Client: A glutamine in a loop of my target, the sulfur carrier protein ThiS from Shewanella, is approached by both chains of an antibody Fv design.

The target sequence is: MSEISLSLNGQLIQVPANASLLSMLEDQQITLDSVALVRAGEVVPKSLWALTLCEAGDVIELFGVVAGG

The starting Fv is: VH: QVQLVQSGAEVKKPGASVKVSCKASGYTFTDRYMHWVRQAPGQGLEWMGRILTGEGLTKYAPRLQDRVTMTRDTSTSTVYMELSSLRSEDTAVYYCARLGYSERGKSYWGQGTTVTVSS VL: DVVMTQSPLSLPVTLGQPASISCKSSQSILNILGNPLLNWFQQRPGQSPRRLIYEASNRASGVPDRFSGSGSGTDFTLKISRVEAEDVGVYYCMQGGSEPPTFGQGTRLEIK

In silico complex, binder last:
């Protein structure tokens, strides 16, 4: 399986070609309930993470979110 | 609800191989790692490896990497762990587990599969 | 490999009294966000393990509030404020911050 490079919070990481955003977050051991994801300047809602594939050269930023609860 | 159901107990001789299955249900199988963890009698837990079930990407504990293979079948939502060249010290209970950090950190574990290696 | 050192390895406790278990990692165990990837698992006799605590201090879903985790850097603690009979079992810390993930040796909690 080939790998692609992308930027996550300013760090280059390698992920499998065709990995979803969700799979990438799982690999990075991110608490999924506690982050928002911005890809190329646009928020990607959590419901779309499994449906959105990582692409080589992606610039992805994760932001912590505090439950307003 | 998430369930992980493992295949039954195995008795093997040294030098043989064993293949344990773990059938998952209650979640989208292809987006998550499945981990394998074993526990020798009276001993602690040892991580064996993990597989990203959609892509089949694996990572193995360095101590085991020459002998362990993890695979999956997405059509049946089943993960397999195969351990070759068995030794008596491989006698253990083998668990599959989903250990990701969704669902407020809830972990899901199979019931365990006892593998006994004896001459 | 990151070594996870638990103490004590055997912990007899009187019912209703607090218990405390220490776990020390041989190095920092952070994810890319800087959160400690320190987990606590409980294994009751004859059962599969279950996670109690993730990211050092977060209680997993369904875990009673008498369990709490704390710590930072390389020094972590699991506390049980009032031990109940159902808490008998072995407690393991686990780090996920460096490959391969590794467990502590376990702490056996018993009612004396």
């Amino acid at each position: 399986m080939s790998e692609i490079s992308l930027s996550l919070n300013g760090q280059l990481i390698q992920v499998p070609a065709n990995a979803s955003l969700l799979s990438m977050l799982e690999d990075q051991q991110i608490t999924l309930d506690s982050v928002a994801l911005v890809r190329a300047g646009e928020v990607v809602p959590k419901s779309l993470w499994a449906l959105t594939l990582c692409e080589a050269g992606d610039v992805i930023e994760l932001f912590g979110v505090v439950a307003g609860g | 609800q998430v369930q992980l159901v493992q295949s039954g107990a195995e008795v093997k001789k040294p030098g043989a191989s064993v293949k344990v299955s773990c059938k998952a249900s209650g979640y989208t199988f292809t987006d998550r790692y499945m981990h394998w963890v074993r526990q020798a009698p009276g001993q602690g837990l040892e991580w064996m490896g993990r597989i990203l079930t959609g892509e089949g990407l694996t990572k193995y504990a360095p101590r085991l990497q020459d002998r362990v293979t993890m695979t999956r079948d997405t059509s049946t939502s089943t993960v397999y762990m195969e351990l070759s060249s068995l030794r008596s010290e491989d006698t253990a209970v083998y668990y599959c587990a989903r250990l990701g950090y969704s669902e407020r950190g809830k972990s899901y574990w199979g019931q365990g599969t006892t593998v006994t290696v004896s001459s | 490999d990151v070594v996870m050192t638990q103490s004590p390895l055997s912990l007899p406790v009187t019912l209703g009294q607090p218990a405390s278990i220490s776990c020390k990692s041989s190095q920092s165990i952070l994810n890319i966000l800087g959160n400690p990837l320190l987990n606590w698992f409980q294994q009751r006799p004859g059962q599969s393990p279950r996670r109690l605590i993730y990211e050092a201090s977060n209680r997993a879903s369904g875990v009673p509030d008498r369990f709490s985790g704390s710590g930072s850097g390389t020094d972590f603690t699991l506390k049980i404020s009032r031990v109940e009979a159902e808490d008998v079992g072995v407690y393991y810390c686990m780090q996920g911050g460096s490959e391969p993930p590794t467990f502590g040796q376990g702490t056996r909690l018993e009612i004396k």

Consultant: That is Gln29. Just before it lie the acidic helix residues Glu26 and Asp27, and just after it come Ile30 and Thr31. Target residues go without a prefix, while H: and L: mark the binder's heavy and light chains, each numbered sequentially. None of these binders has been made or assayed, so structures and binding effects alike are predictions.

Client: L:Gly96, in CDR-L3, hydrogen-bonds to Gln29 through its backbone. What does L:G96D do?

Consultant: Predicted binding is reduced, and the mutant has no reliable placement on the target. With the backbone so near Gln29, there may be little room for a side chain. The starting Fv remains the working design.

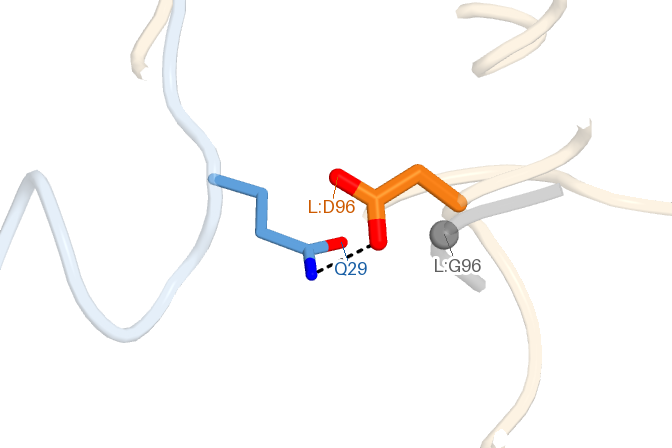
L:G96D beside Gln29, with the old residue in gray, the new side chain in orange and the target in blue. The close-ups each come from a single predicted structure, whose polar contacts are dashed; the description keeps to bonds found in a majority of the models.

Client: L:Ile32, in CDR-L1, rests against the strand residues Leu8 and Gln11. How does L:I32Y fare?

Consultant: It is predicted to destabilize the complex severely, leaving no dependable picture of the contacts. Tyrosine's long, flat side chain probably fits poorly where the compact, branched isoleucine sits.

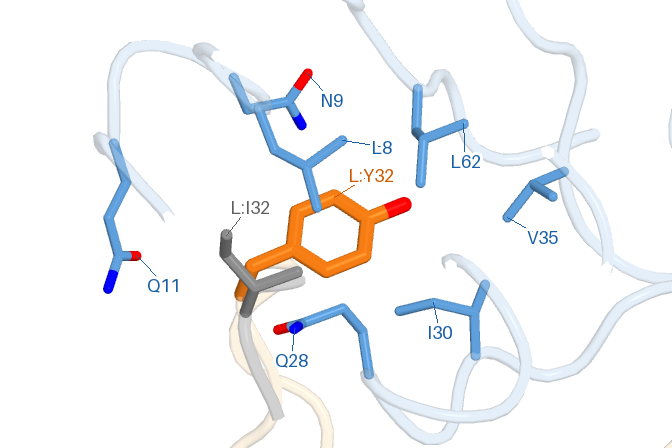
L:I32Y among target residues including Leu8, Gln11, Ile30 and Leu62.

Client: Back at the glycine whose backbone bonds to Gln29, what about a hydrophobic swap, L:G96I?

Consultant: That reduces predicted binding, and the binding geometry is uncertain. Since an acid and a hydrocarbon both lose, I suspect the position depends on glycine's smallness or backbone freedom.

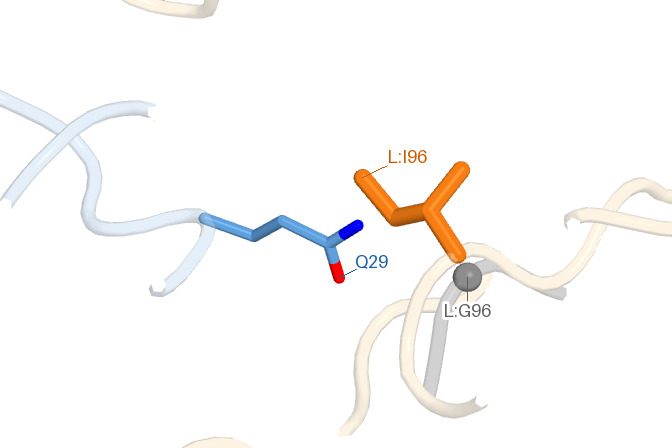
L:G96I next to Gln29.

Client: H:Arg32, in CDR-H1, lies against Glu26. What happens with H:R32A?

Consultant: Predicted binding falls. The new contacts can't be trusted, but alanine plausibly gives up both the reach and the positive charge that suit an acidic neighbour.

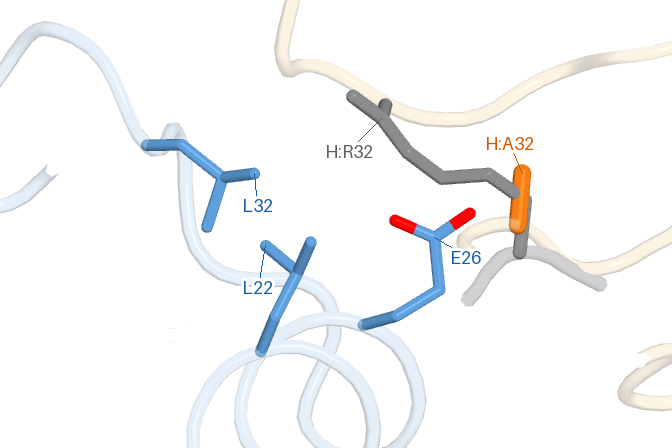
H:R32A, overlaid on the earlier design's pose, with Leu22, Glu26 and Leu32.

Client: H:Tyr33, in CDR-H1, touches Glu26 and Asp27, with a backbone hydrogen bond to the first and another hydrogen bond to the second. L:Leu37, in CDR-L1, touches Gln29. What about H:Y33D + L:L37H?

Consultant: The pair is predicted to destabilize the complex, and no clear arrangement emerges. An aspartate could be repelled by the two target acids, though the histidine may share the blame.

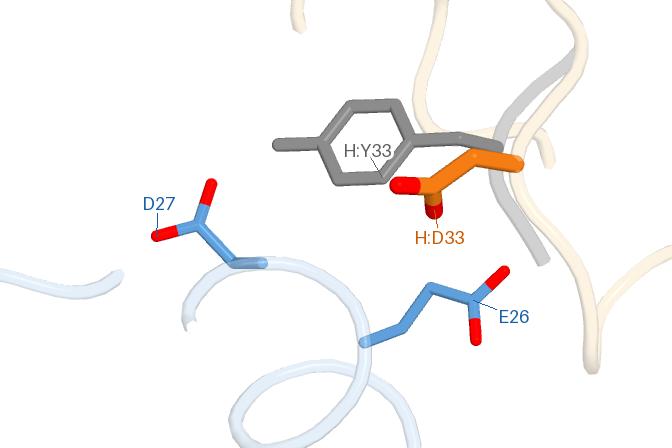
H:Y33D, overlaid on the earlier design's pose, with Glu26 and Asp27.

Client: H:Glu55, in CDR-H2, contacts the loop residue Asn18. Does H:E55Y change anything?

Consultant: Predicted binding is reduced. The tyrosine can't be placed with confidence, so the contacts don't explain why.

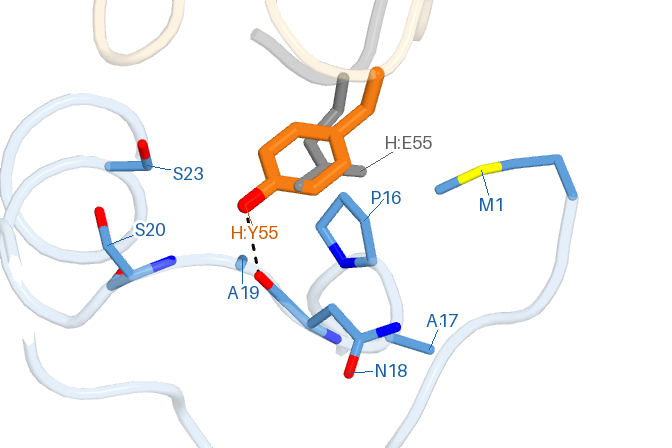
H:E55Y near Pro16, Ala17, Asn18 and Ala19.

Client: H:Asp31, in CDR-H1, touches Leu22, and L:Asn31, in CDR-L1, hydrogen-bonds to the backbone of Gln29. How about H:D31Y + L:N31Y?

Consultant: Predicted binding is sharply reduced, with no settled way of docking. A bulky ring might disrupt the asparagine's hydrogen bond, but the effects of the two swaps can't be separated.

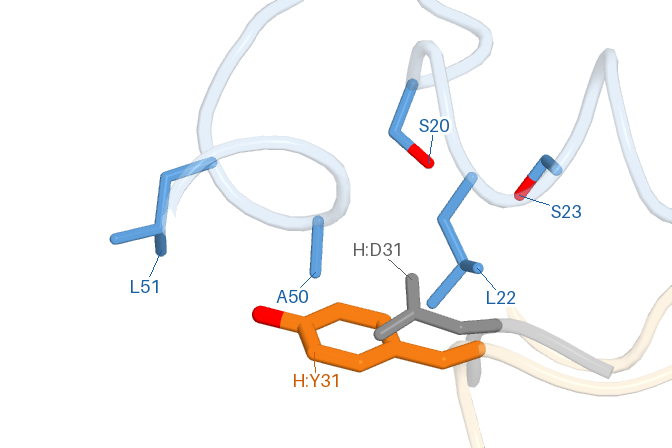
H:D31Y, overlaid on the earlier design's pose, near Ser20, Leu22 and Ser23.

Client: H:R32D + L:Y54T replaces the arginine on Glu26 and a framework tyrosine that only grazes Thr31. What is the result?

Consultant: This mutant is predicted to destabilize the complex, and its contacts are unresolved. Reversing the charge beside Glu26 is a likely cause, consistent with the alanine result, although the threonine may contribute.

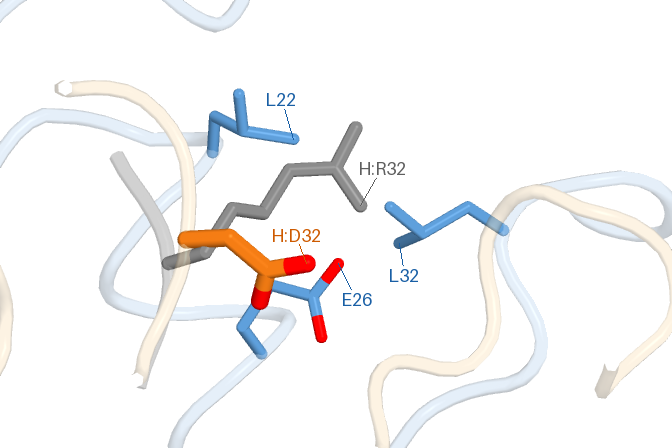
H:R32D with Leu22, Glu26 and Leu32.

Client: H:Tyr101, in CDR-H3, leans on Gln29 and Thr31. What if it changes along with that arginine, in H:R32F + H:Y101D?

Consultant: Binding is predicted to weaken, and the modelled placement is doubtful. Losing either the positive charge near Glu26 or the ring against the loop could account for it.

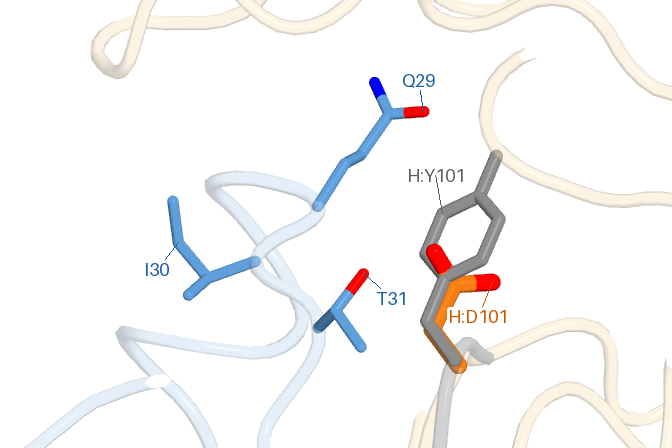
H:Y101D beside Gln29, Ile30 and Thr31.

Client: And H:D31W + L:I32L, where the aspartate meets Leu22 and the isoleucine meets Leu8 and Gln11?

Consultant: Predicted binding is reduced, without a trustworthy structure to inspect. Tryptophan may be too large, or leucine's different branching may spoil the fit against the strands.

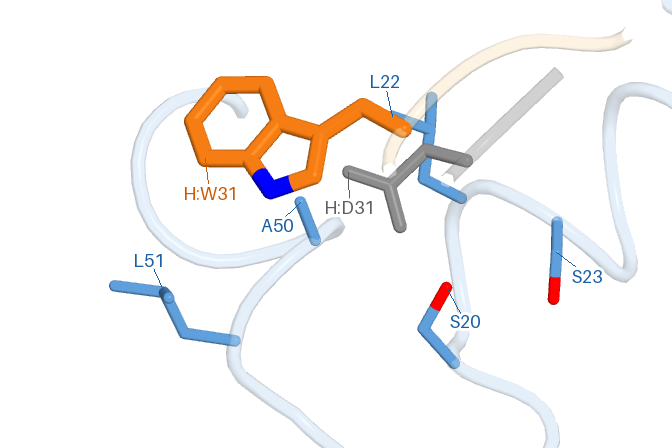
H:D31W near Ser20, Leu22, Ser23 and Ala50.

Client: L:N31H + L:G96R alters both light-chain residues that hydrogen-bond to Gln29. Where does that lead?

Consultant: To reduced predicted binding and an ill-defined interface. Larger side chains may crowd Gln29, in keeping with the other swaps of L:Gly96, but the histidine's own effect is unknown.

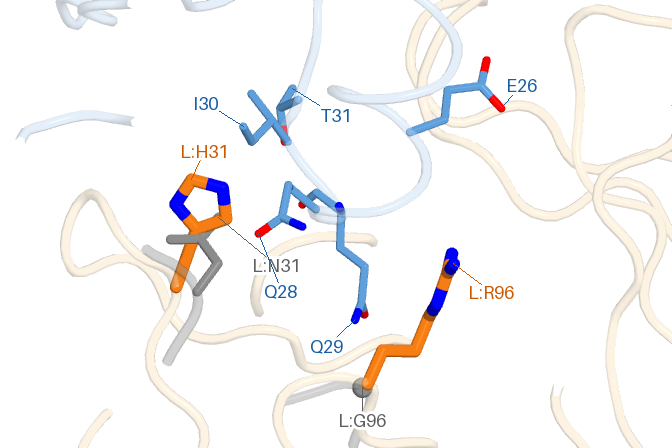
L:N31H + L:G96R around Gln28, Gln29, Ile30 and Thr31.

Client: What about H:Y33F + L:P101F? The tyrosine is the one on Glu26 and Asp27, while L:Pro101, in CDR-L3, makes no consistent contact.

Consultant: Predicted binding is improved, and this mutant becomes the working design. H:Phe33 loses the hydrogen bond to Asp27 but still touches both acids and keeps the backbone bond to Glu26. L:Phe101 reaches Gln29, and H:Glu55 picks up Ala19. The hydroxyl thus seems dispensable, and the added ring may help enclose Gln29, though neither swap can be credited alone.

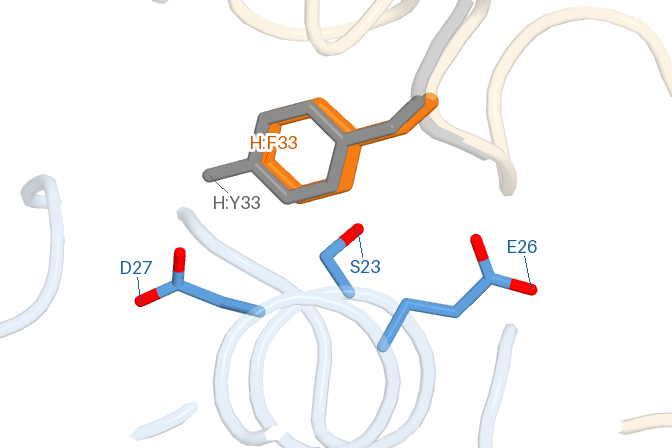
H:Y33F with Ser23, Glu26 and Asp27.

Client: In this working design, H:Arg32 both touches Glu26 and forms a salt bridge with it. What does H:R32Y do?

Consultant: It is predicted to destabilize the complex. The tyrosine only brushes Glu26, and the salt bridge is gone. Every replacement here removes the positive charge, which suggests that the charge matters.

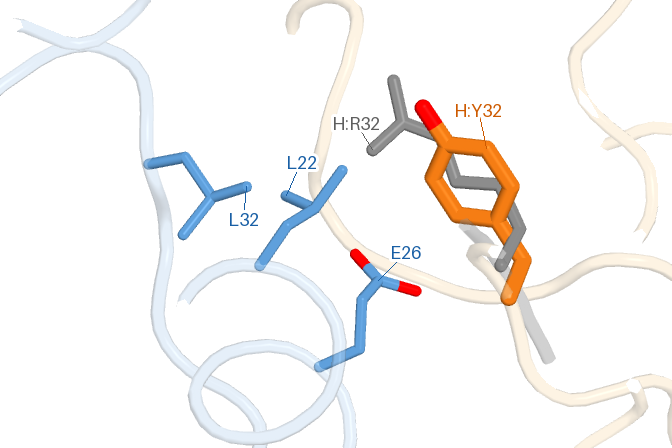
H:R32Y near Leu22, Glu26 and Leu32.

Client: H:Glu55 now sits against Met1 and Ala19. How does H:E55W turn out?

Consultant: Predicted binding drops. Tryptophan contacts Ala17 and Asn18 instead, and H:Asp31 gains a backbone hydrogen bond to Ser23. Those contacts don't explain the loss, but taken with the tyrosine result, it suggests that large aromatics suit this position poorly.

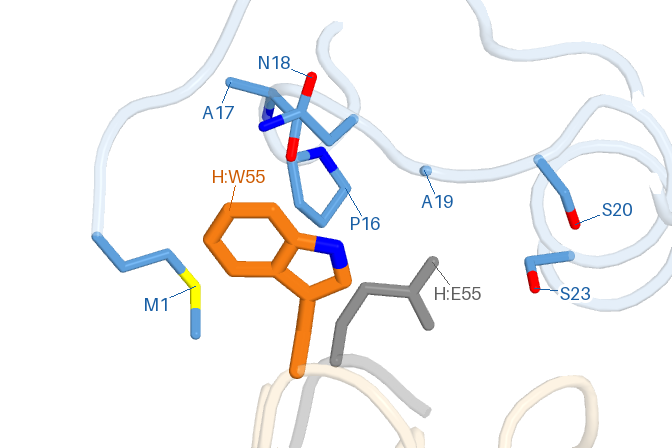
H:E55W with Met1, Ala17, Asn18 and Ala19.

Client: On the other chain, L:Glu55 in CDR-L2 hydrogen-bonds to Thr31. What follows from L:E55L?

Consultant: A large reduction in predicted binding, with no convincing bound arrangement. Leucine's side chain cannot accept a hydrogen bond, so the link to Thr31 is probably an important anchor.

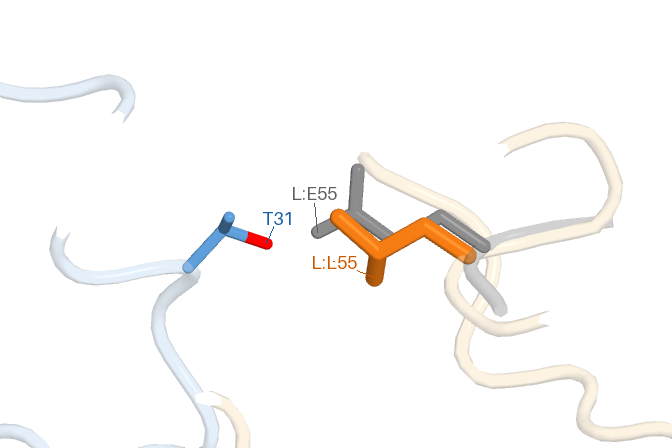
L:E55L beside Thr31.

Client: H:Arg50, in CDR-H2, makes a salt bridge with Asp27 and a hydrogen bond to Gln29. What about H:R50L?

Consultant: That swap is predicted to destabilize the complex greatly, and the Fv's position becomes uncertain. Leucine can supply neither interaction, so two neighbouring parts of the site presumably lose their partner at once.

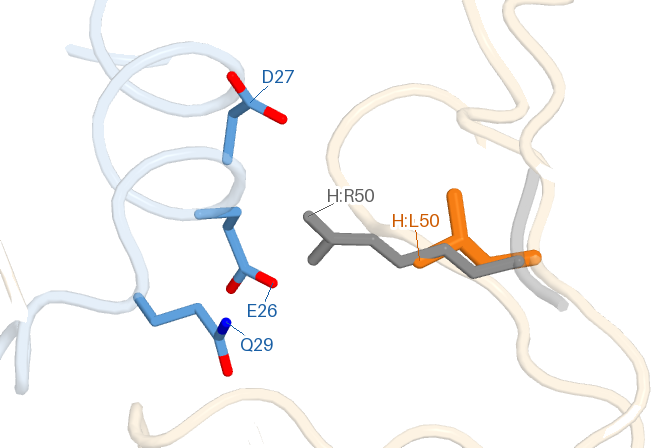
H:R50L with Glu26, Asp27 and Gln29.

Client: H:Leu52, in the same CDR, touches Ser23 on the helix. What does H:L52F give?

Consultant: Predicted binding is greatly improved, and the swap joins the working design. H:Phe52 keeps Ser23 and adds Pro16, Asn18 and Ala19. Nearby, H:Phe33 gains Pro16 and Ser23, and H:Asp31 trades its Leu22 contact for a hydrogen bond to Ser20. H:Glu55 lets go of Ala19, and a salt bridge between H:Lys59 and Asp27 is lost. The broad ring probably covers this patch of small side chains well enough to outweigh those losses.

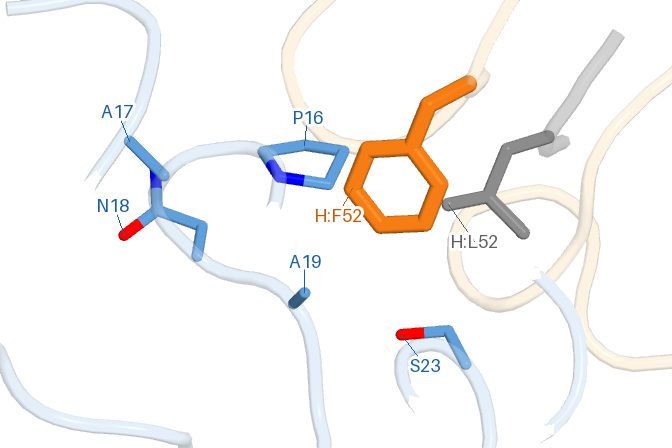
H:L52F among Pro16, Ala17, Asn18, Ala19 and Ser23.

Client: H:Y101D + L:E99D changes the tyrosine on Gln29 and Thr31, plus a CDR-L3 glutamate with no lasting target contact. How does it compare?

Consultant: Predicted binding is reduced, and the Fv shifts on the target. H:Asp101 touches and hydrogen-bonds to Thr31 but loses Gln29, while L:Asp99 lies close to the likewise negative Asp27. H:Asp31 moves from Ser20 back to Leu22, H:Phe52 adds Leu22 and Glu26, and H:Phe33 loses Pro16 and Ser23. Charge repulsion, the missing ring or both may outweigh the new hydrogen bond.

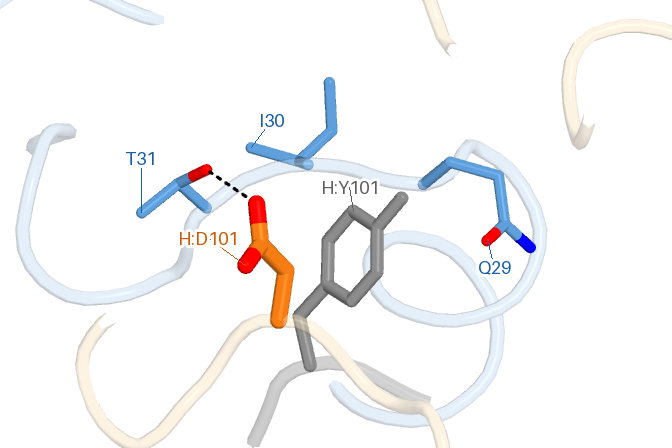
H:Y101D with Gln29, Ile30 and Thr31.

Client: Which design comes out best overall?

Consultant: The one carrying H:Y33F + H:L52F + L:P101F. Its predicted binding is greatly improved over the start, though confidence in its modelled interface is only moderate.

Its sequence is: VH: QVQLVQSGAEVKKPGASVKVSCKASGYTFTDRFMHWVRQAPGQGLEWMGRIFTGEGLTKYAPRLQDRVTMTRDTSTSTVYMELSSLRSEDTAVYYCARLGYSERGKSYWGQGTTVTVSS VL: DVVMTQSPLSLPVTLGQPASISCKSSQSILNILGNPLLNWFQQRPGQSPRRLIYEASNRASGVPDRFSGSGSGTDFTLKISRVEAEDVGVYYCMQGGSEPFTFGQGTRLEIK

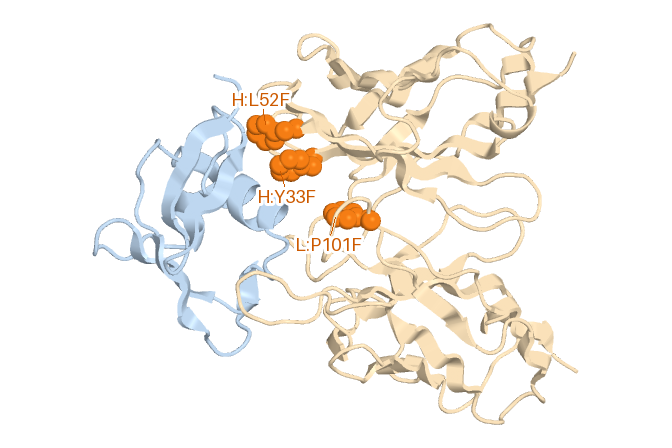
The whole final complex, with the target in pale blue, the binder in pale orange and the side chains from H:Y33F + H:L52F + L:P101F as orange spheres.

Client: So what does this target want from a binder?

Consultant: The predictions favor aromatic rings over the surface from Pro16 to the helix, supplied by H:Phe52 and H:Phe33, with H:Phe52 the clearest single gain. For the helix's acids they favor positive partners, above all H:Arg50 at Asp27. H:Arg32 is also preferred to its replacements, although its contact with Glu26 is not evident in the final model.

Around Gln29 they favor a close fit: glycine at L:96, the hydrogen bond from L:Asn31 and the ring of H:Tyr101, the latter two judged only from paired swaps. L:Phe101 also arrives in a pair, and its Gln29 contact is not among those of the final model. Thr31 appears to want a hydrogen-bond acceptor such as L:Glu55, and the patch at Leu8 and Gln11 a compact hydrophobe such as L:Ile32.

The predictions argue against new acids near Glu26 and Asp27, leucine in place of the polar anchors H:Arg50 and L:Glu55, and added bulk at L:96. They also favor aromatics only in particular places: a ring improves predicted binding at H:52, but reduces it at H:55 and L:32.